# A nanobody against a Schistosoma EF-hand protein

An arginine stands out on the helical face of this target, an EF-hand domain-containing protein from Schistosoma. Its side chain offers both a positive charge and a long aliphatic stem, beside a patch of leucines and isoleucines. All structures here are computer models, and each effect on binding is a prediction from those models, not a measurement.

Target sequence: MSNKEALIRLFHKLDESGDGIISCDELYSGLSKAGVSSTVIKKIMDRLDLNGDGKVTFSEYEIAIGINNN

Starting nanobody: QVQLVESGGGLVQAGGSLRLSCAASGSDLSDYNLGWYRQAPGKERELVAAINPVGSTNYADSVKGRFTISRDNAKNTVYLQMNSLKPEDTAVYYCNFAHPLLRFLGLAEDGYWGKGTPVTVSS

Residues are numbered sequentially along each chain, without an antibody numbering scheme. That arginine is the target's Arg47. Every replacement is in the nanobody, and each design is made from and compared with the running best, initially the starting sequence.

## The CDR3 loop and the CDR1 tyrosine

F104N+L107D is predicted to weaken binding greatly. In CDR3, Phe104 lies against the target's Asn3, Leu7, Ile65 and Asn69, and Leu107 against its Lys43, Ile44 and Arg47. The variant has no reliable pose. Aspartate might seem suited to the basic residues, but both replacements remove nonpolar surface, and their effects cannot be separated.

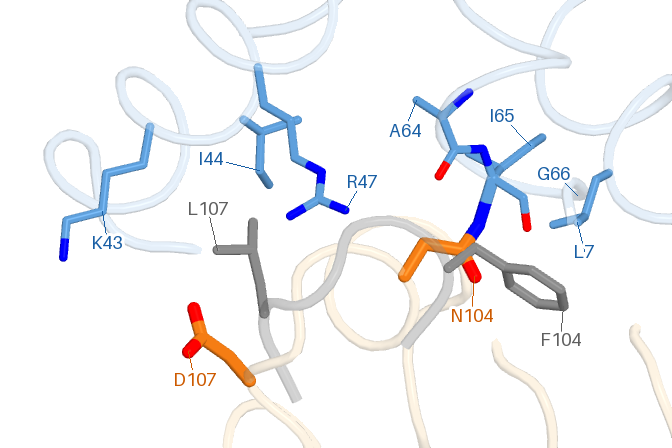
F104N+L107D near target Leu7, Lys43, Ile44, Arg47 and Ile65, with old side chains gray, new ones orange and target residues blue. The close-ups each come from a single predicted structure, whose polar contacts are dashed; some don't hold up in repeat predictions, and the text doesn't count them.

Y32R scores far below the running best. Tyr32 of CDR1 rests on the target's Ala34 and hydrogen-bonds to its backbone. With arginine, the model cannot place the nanobody with confidence. A flexible, charged chain is probably a poor substitute for a flat ring on this loop.

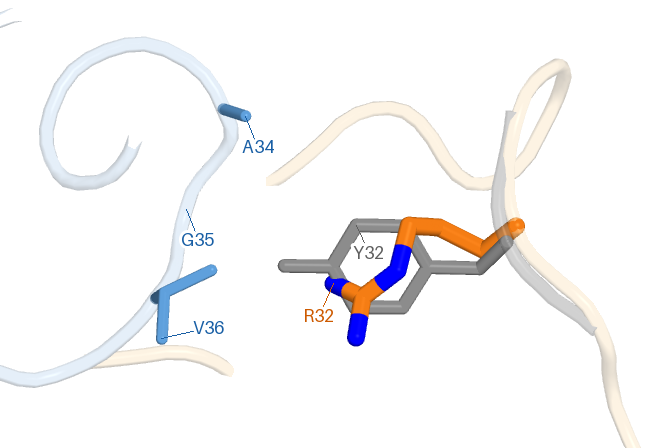
Y32R, overlaid on the earlier pose, with target Ala34, Gly35 and Val36.

Y32I+L107Q is strongly disfavored by the calculation, and its pose is uncertain. Isoleucine has no hydroxyl to offer the target's Ala34 backbone, while glutamine brings a polar amide toward its Ile44. Either could be responsible.

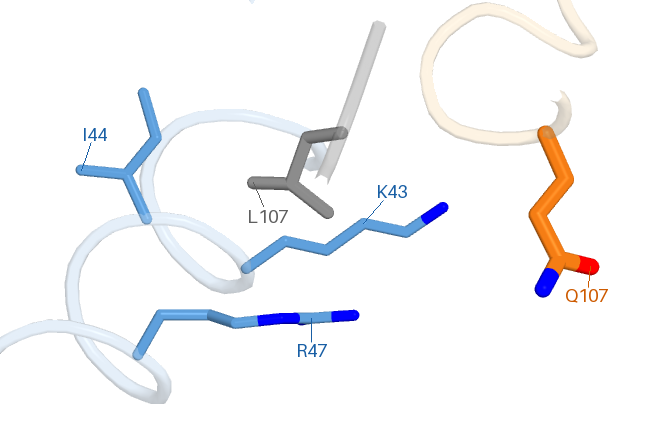
L107Q, overlaid on the earlier pose, with target Lys43, Ile44 and Arg47.

H99D+R103L is expected to hurt considerably. In CDR3, His99 sits against the target's Leu31 and Val36, whereas Arg103 only grazes its Asn3 and Asn68. No dependable complex emerges. Burying a carboxylate among aliphatic residues is a plausible cost, though neither replacement is tested alone.

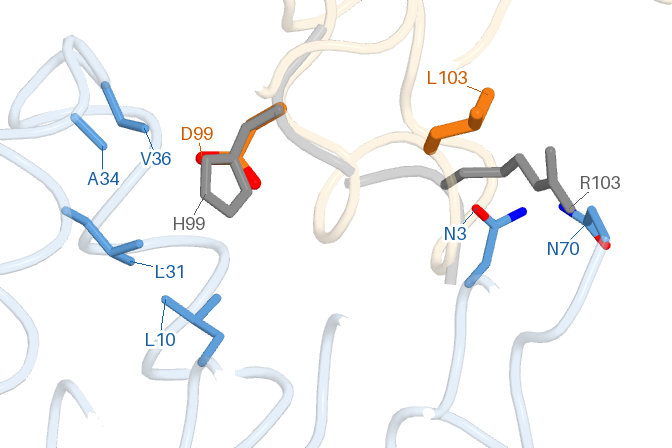
H99D+R103L, overlaid on the earlier pose, with target Asn3, Leu10, Leu31 and Val36.

## Positions at the rim

G106T is predicted to weaken binding sharply. Gly106 of CDR3 makes only glancing contact with the target's Arg47 and Asn68, yet threonine leaves the pose unresolved. The loop may need a backbone conformation that glycine adopts more easily than other residues.

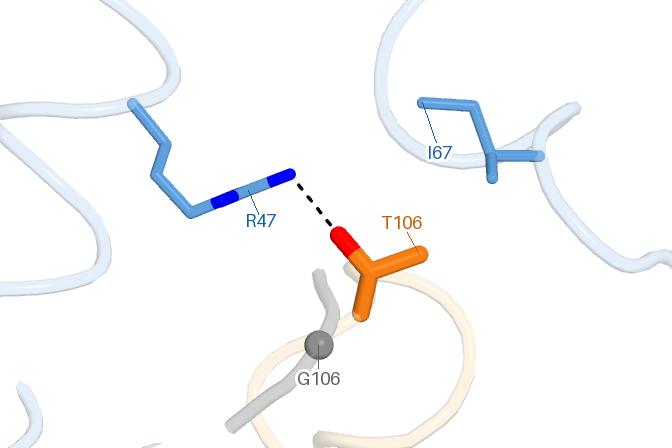
G106T beside target Arg47 and Ile67.

S27Q also scores far below the running best. Ser27 of CDR1 just brushes the target's Lys33, Ala34 and Gly35, and the glutamine variant cannot be placed reliably. Such light contacts do not explain so large an effect.

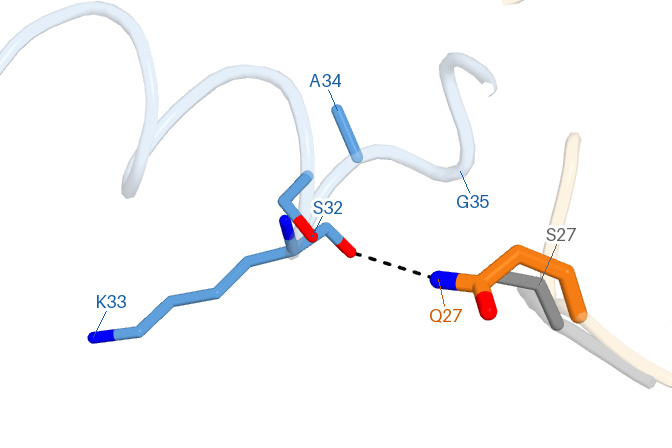
S27Q beside target Ser32, Lys33, Ala34 and Gly35.

The calculation strongly disfavors S27A+N52L. Alanine removes the Ser27 hydroxyl, and leucine replaces CDR2's Asn52, which scarcely reaches the target's Asn3. The pose is again uncertain, with no clear cause in the contacts.

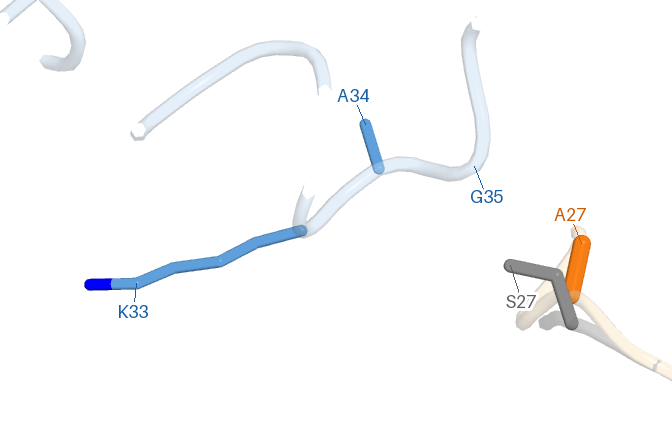
S27A beside target Lys33, Ala34 and Gly35.

## CDR3 and the hydrophobic patch

R103D+L105F is expected to hurt binding badly. Leu105 nestles among the target's Ile44, Arg47, Leu48 and Ala64, and its backbone hydrogen-bonds to Arg47. Phenylalanine retains only the packing on Arg47 and Leu48, and Asp103 finds no stable partner. Nearby, the nanobody's Leu107 loses the target's Lys43 and Ile44, and Phe104 loses Asn3. The ring may be too bulky to seat properly, although the charge reversal could contribute.

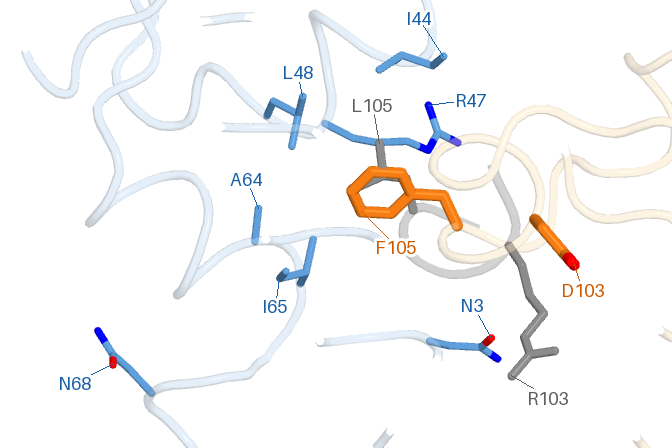
R103D+L105F with target Asn3, Ile44, Arg47, Leu48 and Ala64.

N52Y+F104V is predicted to strengthen binding and becomes the running best. Val104 keeps the nonpolar partners of phenylalanine, the target's Leu7 and Ile65, while giving up Asn3 and Asn69. Tyr52 makes no persistent contact with the target. A compact hydrophobic residue appears sufficient at position 104, but the gain cannot be assigned to either replacement alone.

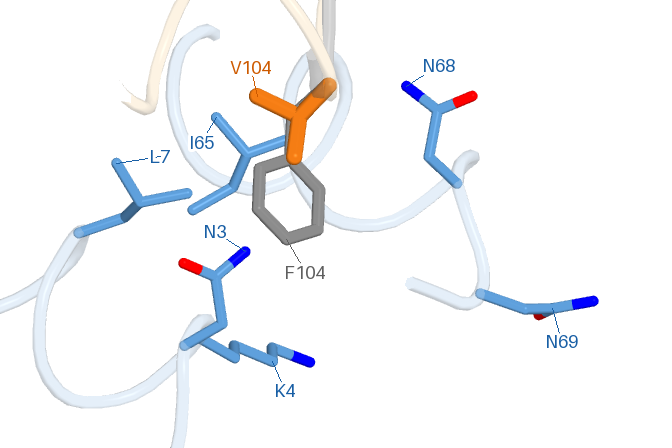
F104V with target Asn3, Leu7, Ile65 and Asn69.

L102I scores far below this new running best. Leu102 spans the target's Val40 and Ile44, whereas isoleucine reaches only Val40. The nanobody's Asp110 loses its packing on Val40 and Lys43, and Tyr32 loses a hydrogen bond to the target's Gly35 backbone. New CDR1 contacts with the target's Lys13, Lys33 and Ala34 do not compensate. Moving the side-chain branch closer to the backbone seems to alter how the whole nanobody sits.

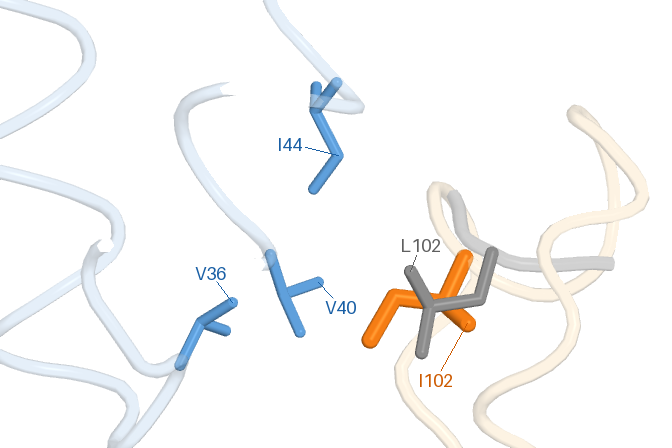
L102I with target Val36, Val40 and Ile44.

L101V+G106F is heavily disfavored by the calculation and yields no trustworthy pose. In the running best, Leu101 reaches the target's Leu7, Leu10, Leu31, Ile44 and Tyr61, while Gly106 skims its Arg47. Valine may be too short for this hollow, and phenylalanine removes the glycine that already proved sensitive to replacement.

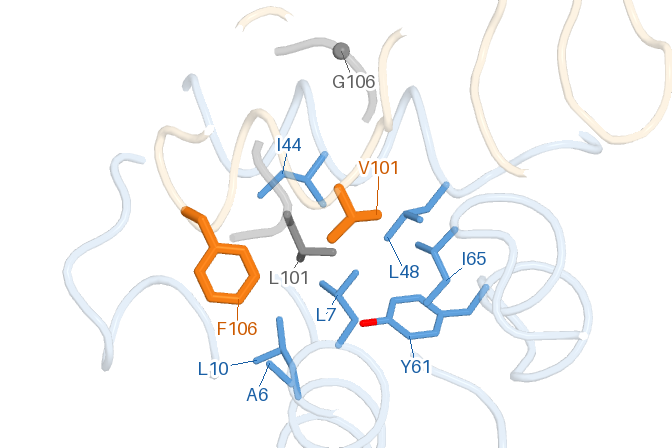
L101V+G106F with target Leu7, Leu10, Ile44, Leu48, Tyr61 and Ile65.

P100M is expected to help, and joins N52Y+F104V in the running best. Pro100 hardly meets the target's Leu7, but methionine lies along its Ala6, Leu7 and Leu10. The long, flexible side chain probably covers nonpolar helix surface that proline cannot reach. Elsewhere, the nanobody's His99 gains Leu10, Val54 gains Asn3, and Asp31 forms a salt bridge with Lys13. Its Leu101 relinquishes Leu7, and Tyr32 loses the hydrogen bond to Gly35.

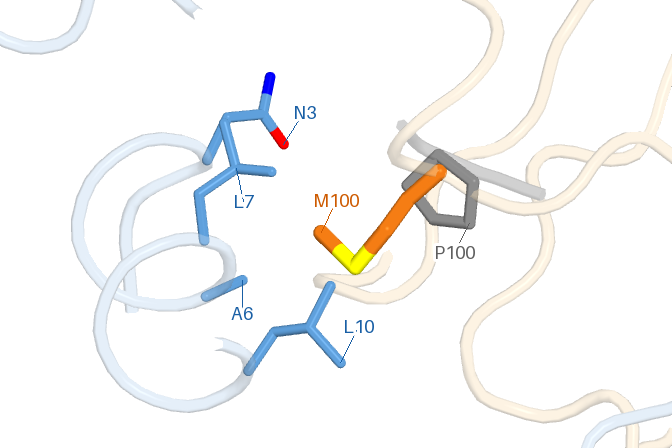
P100M with target Asn3, Ala6, Leu7 and Leu10.

## The flanks of the patch

L107V+Y112S is predicted to weaken binding substantially. Val107 holds the target's Lys43 but no longer reaches Ile44 or Arg47, and Ser112 loses the hydrogen bond that this CDR3 tyrosine makes to the target's Gly35 backbone. The nanobody's His99, Leu101 and Leu102 also shed packing, on Leu10, Tyr61 and Val40 respectively. Its Glu109 gains contact with Val40 and a salt bridge to Lys43, apparently too little to offset the shortened side chains.

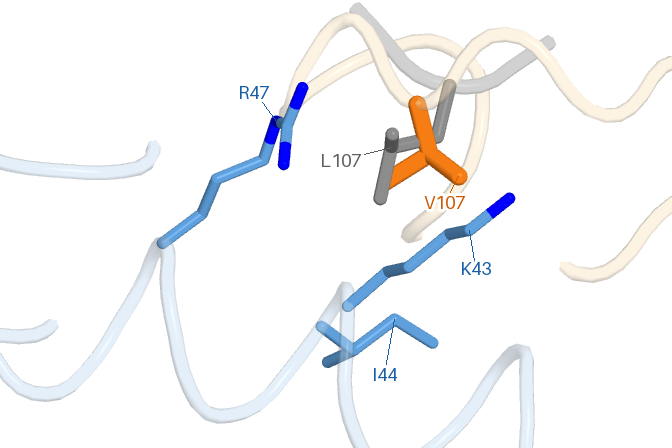
L107V with target Lys43, Ile44 and Arg47.

Y32W scores below the running best. Tryptophan preserves tyrosine's hydrogen bond and packing at the target's Ala34, and extends onto Gly35 and Val36. The contacts do not account for the decline, but they show that a broader footprint need not improve the prediction.

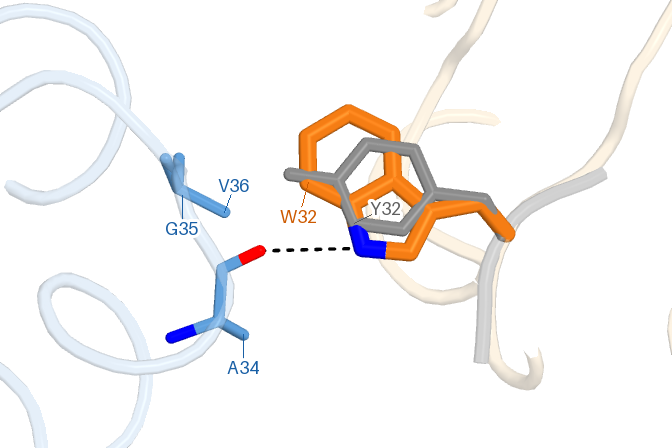
Y32W with target Ala34, Gly35 and Val36.

L102P is disfavored by the calculation. Like leucine, proline touches the target's Val40 and Ile44, but the nanobody's Val54, His99 and Asp110 lose their packing on Asn3, Leu31 and Lys43 respectively. As with isoleucine, a changed shape near the backbone may disturb contacts some distance away.

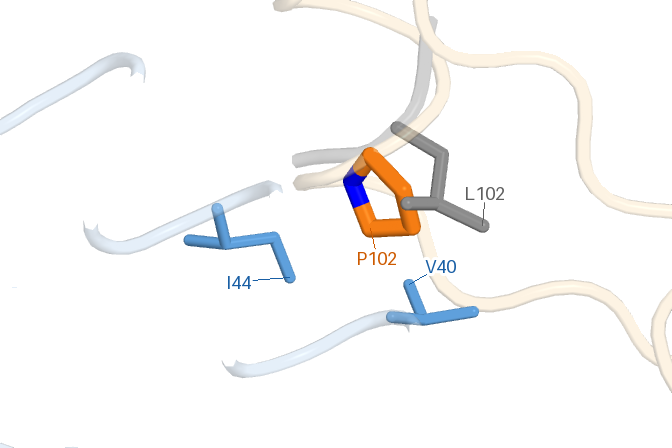
L102P with target Val40 and Ile44.

S27E+D31E is expected to hurt greatly. In the running best, Ser27 hydrogen-bonds to the target's Lys33 backbone and rests on Ala34, while Asp31, also in CDR1, pairs with its Lys13. The variant has no credible pose. Glutamate keeps the charge at position 31, but both side chains grow longer and may no longer fit.

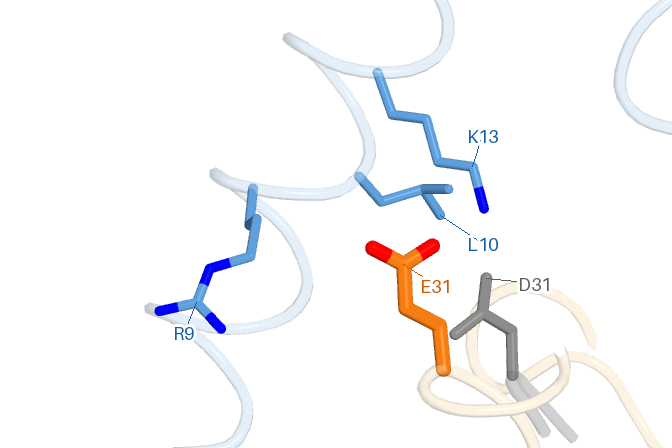
D31E with target Arg9, Leu10 and Lys13.

Y32R, now made in the updated background, again scores far below the running best. The pose is unreliable once Tyr32 no longer lies on the target's Ala34, so the replacements gained elsewhere do not make arginine tolerable here.

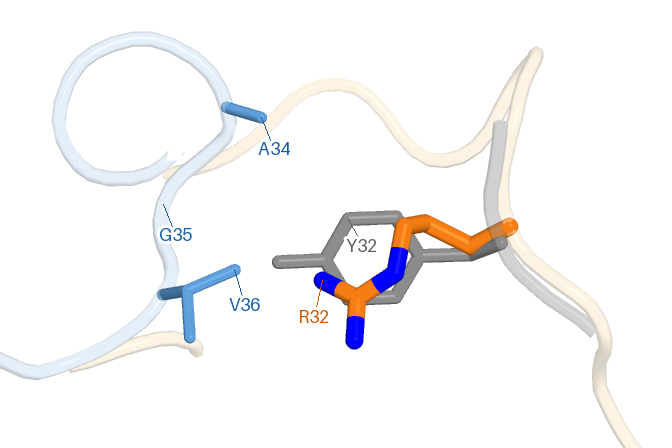
Y32R, overlaid on the earlier pose, with target Ala34, Gly35 and Val36.

## What the target asks of a binder

The best design overall carries N52Y+P100M+F104V. It is predicted to bind far better than the starting nanobody, and its interface is modelled with confidence.

Final nanobody: QVQLVESGGGLVQAGGSLRLSCAASGSDLSDYNLGWYRQAPGKERELVAAIYPVGSTNYADSVKGRFTISRDNAKNTVYLQMNSLKPEDTAVYYCNFAHMLLRVLGLAEDGYWGKGTPVTVSS

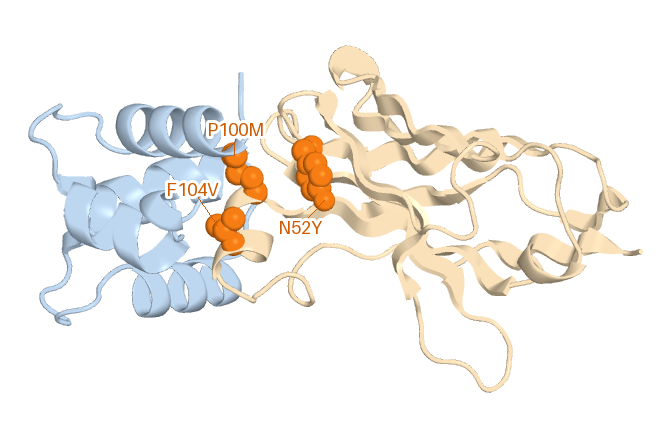
The whole final complex, with the target pale blue, the nanobody pale orange and side chains that differ from the start as orange spheres.

The predictions favor a hydrophobic CDR3 closely fitted to the target's helices. Methionine at position 100 covers the target's Ala6, Leu7 and Leu10, and valine at 104, tested only alongside Tyr52, meets its Leu7 and Ile65. Leucines at 101, 102, 105 and 107 span the surface from the target's Leu10 and Tyr61 to its Ile44 and Arg47, with His99 against Leu31 and Val36. Among these leucines, only position 102 is tested alone, and there leucine is preferred to both isoleucine and proline.

Around this core, the favored design holds the target's Lys33–Gly35 backbone through Ser27, Tyr32 and Tyr112, and pairs Asp31 and Asp110 with the target's Lys13 and Lys43. The calculations argue against replacing Tyr32, lengthening Ser27 or adding a side chain at Gly106. With less certainty, because those replacements come in pairs, they also discourage polar or charged residues at 99, 104 and 107, shorter side chains at 101, 107 and 112, and an aromatic ring at 105.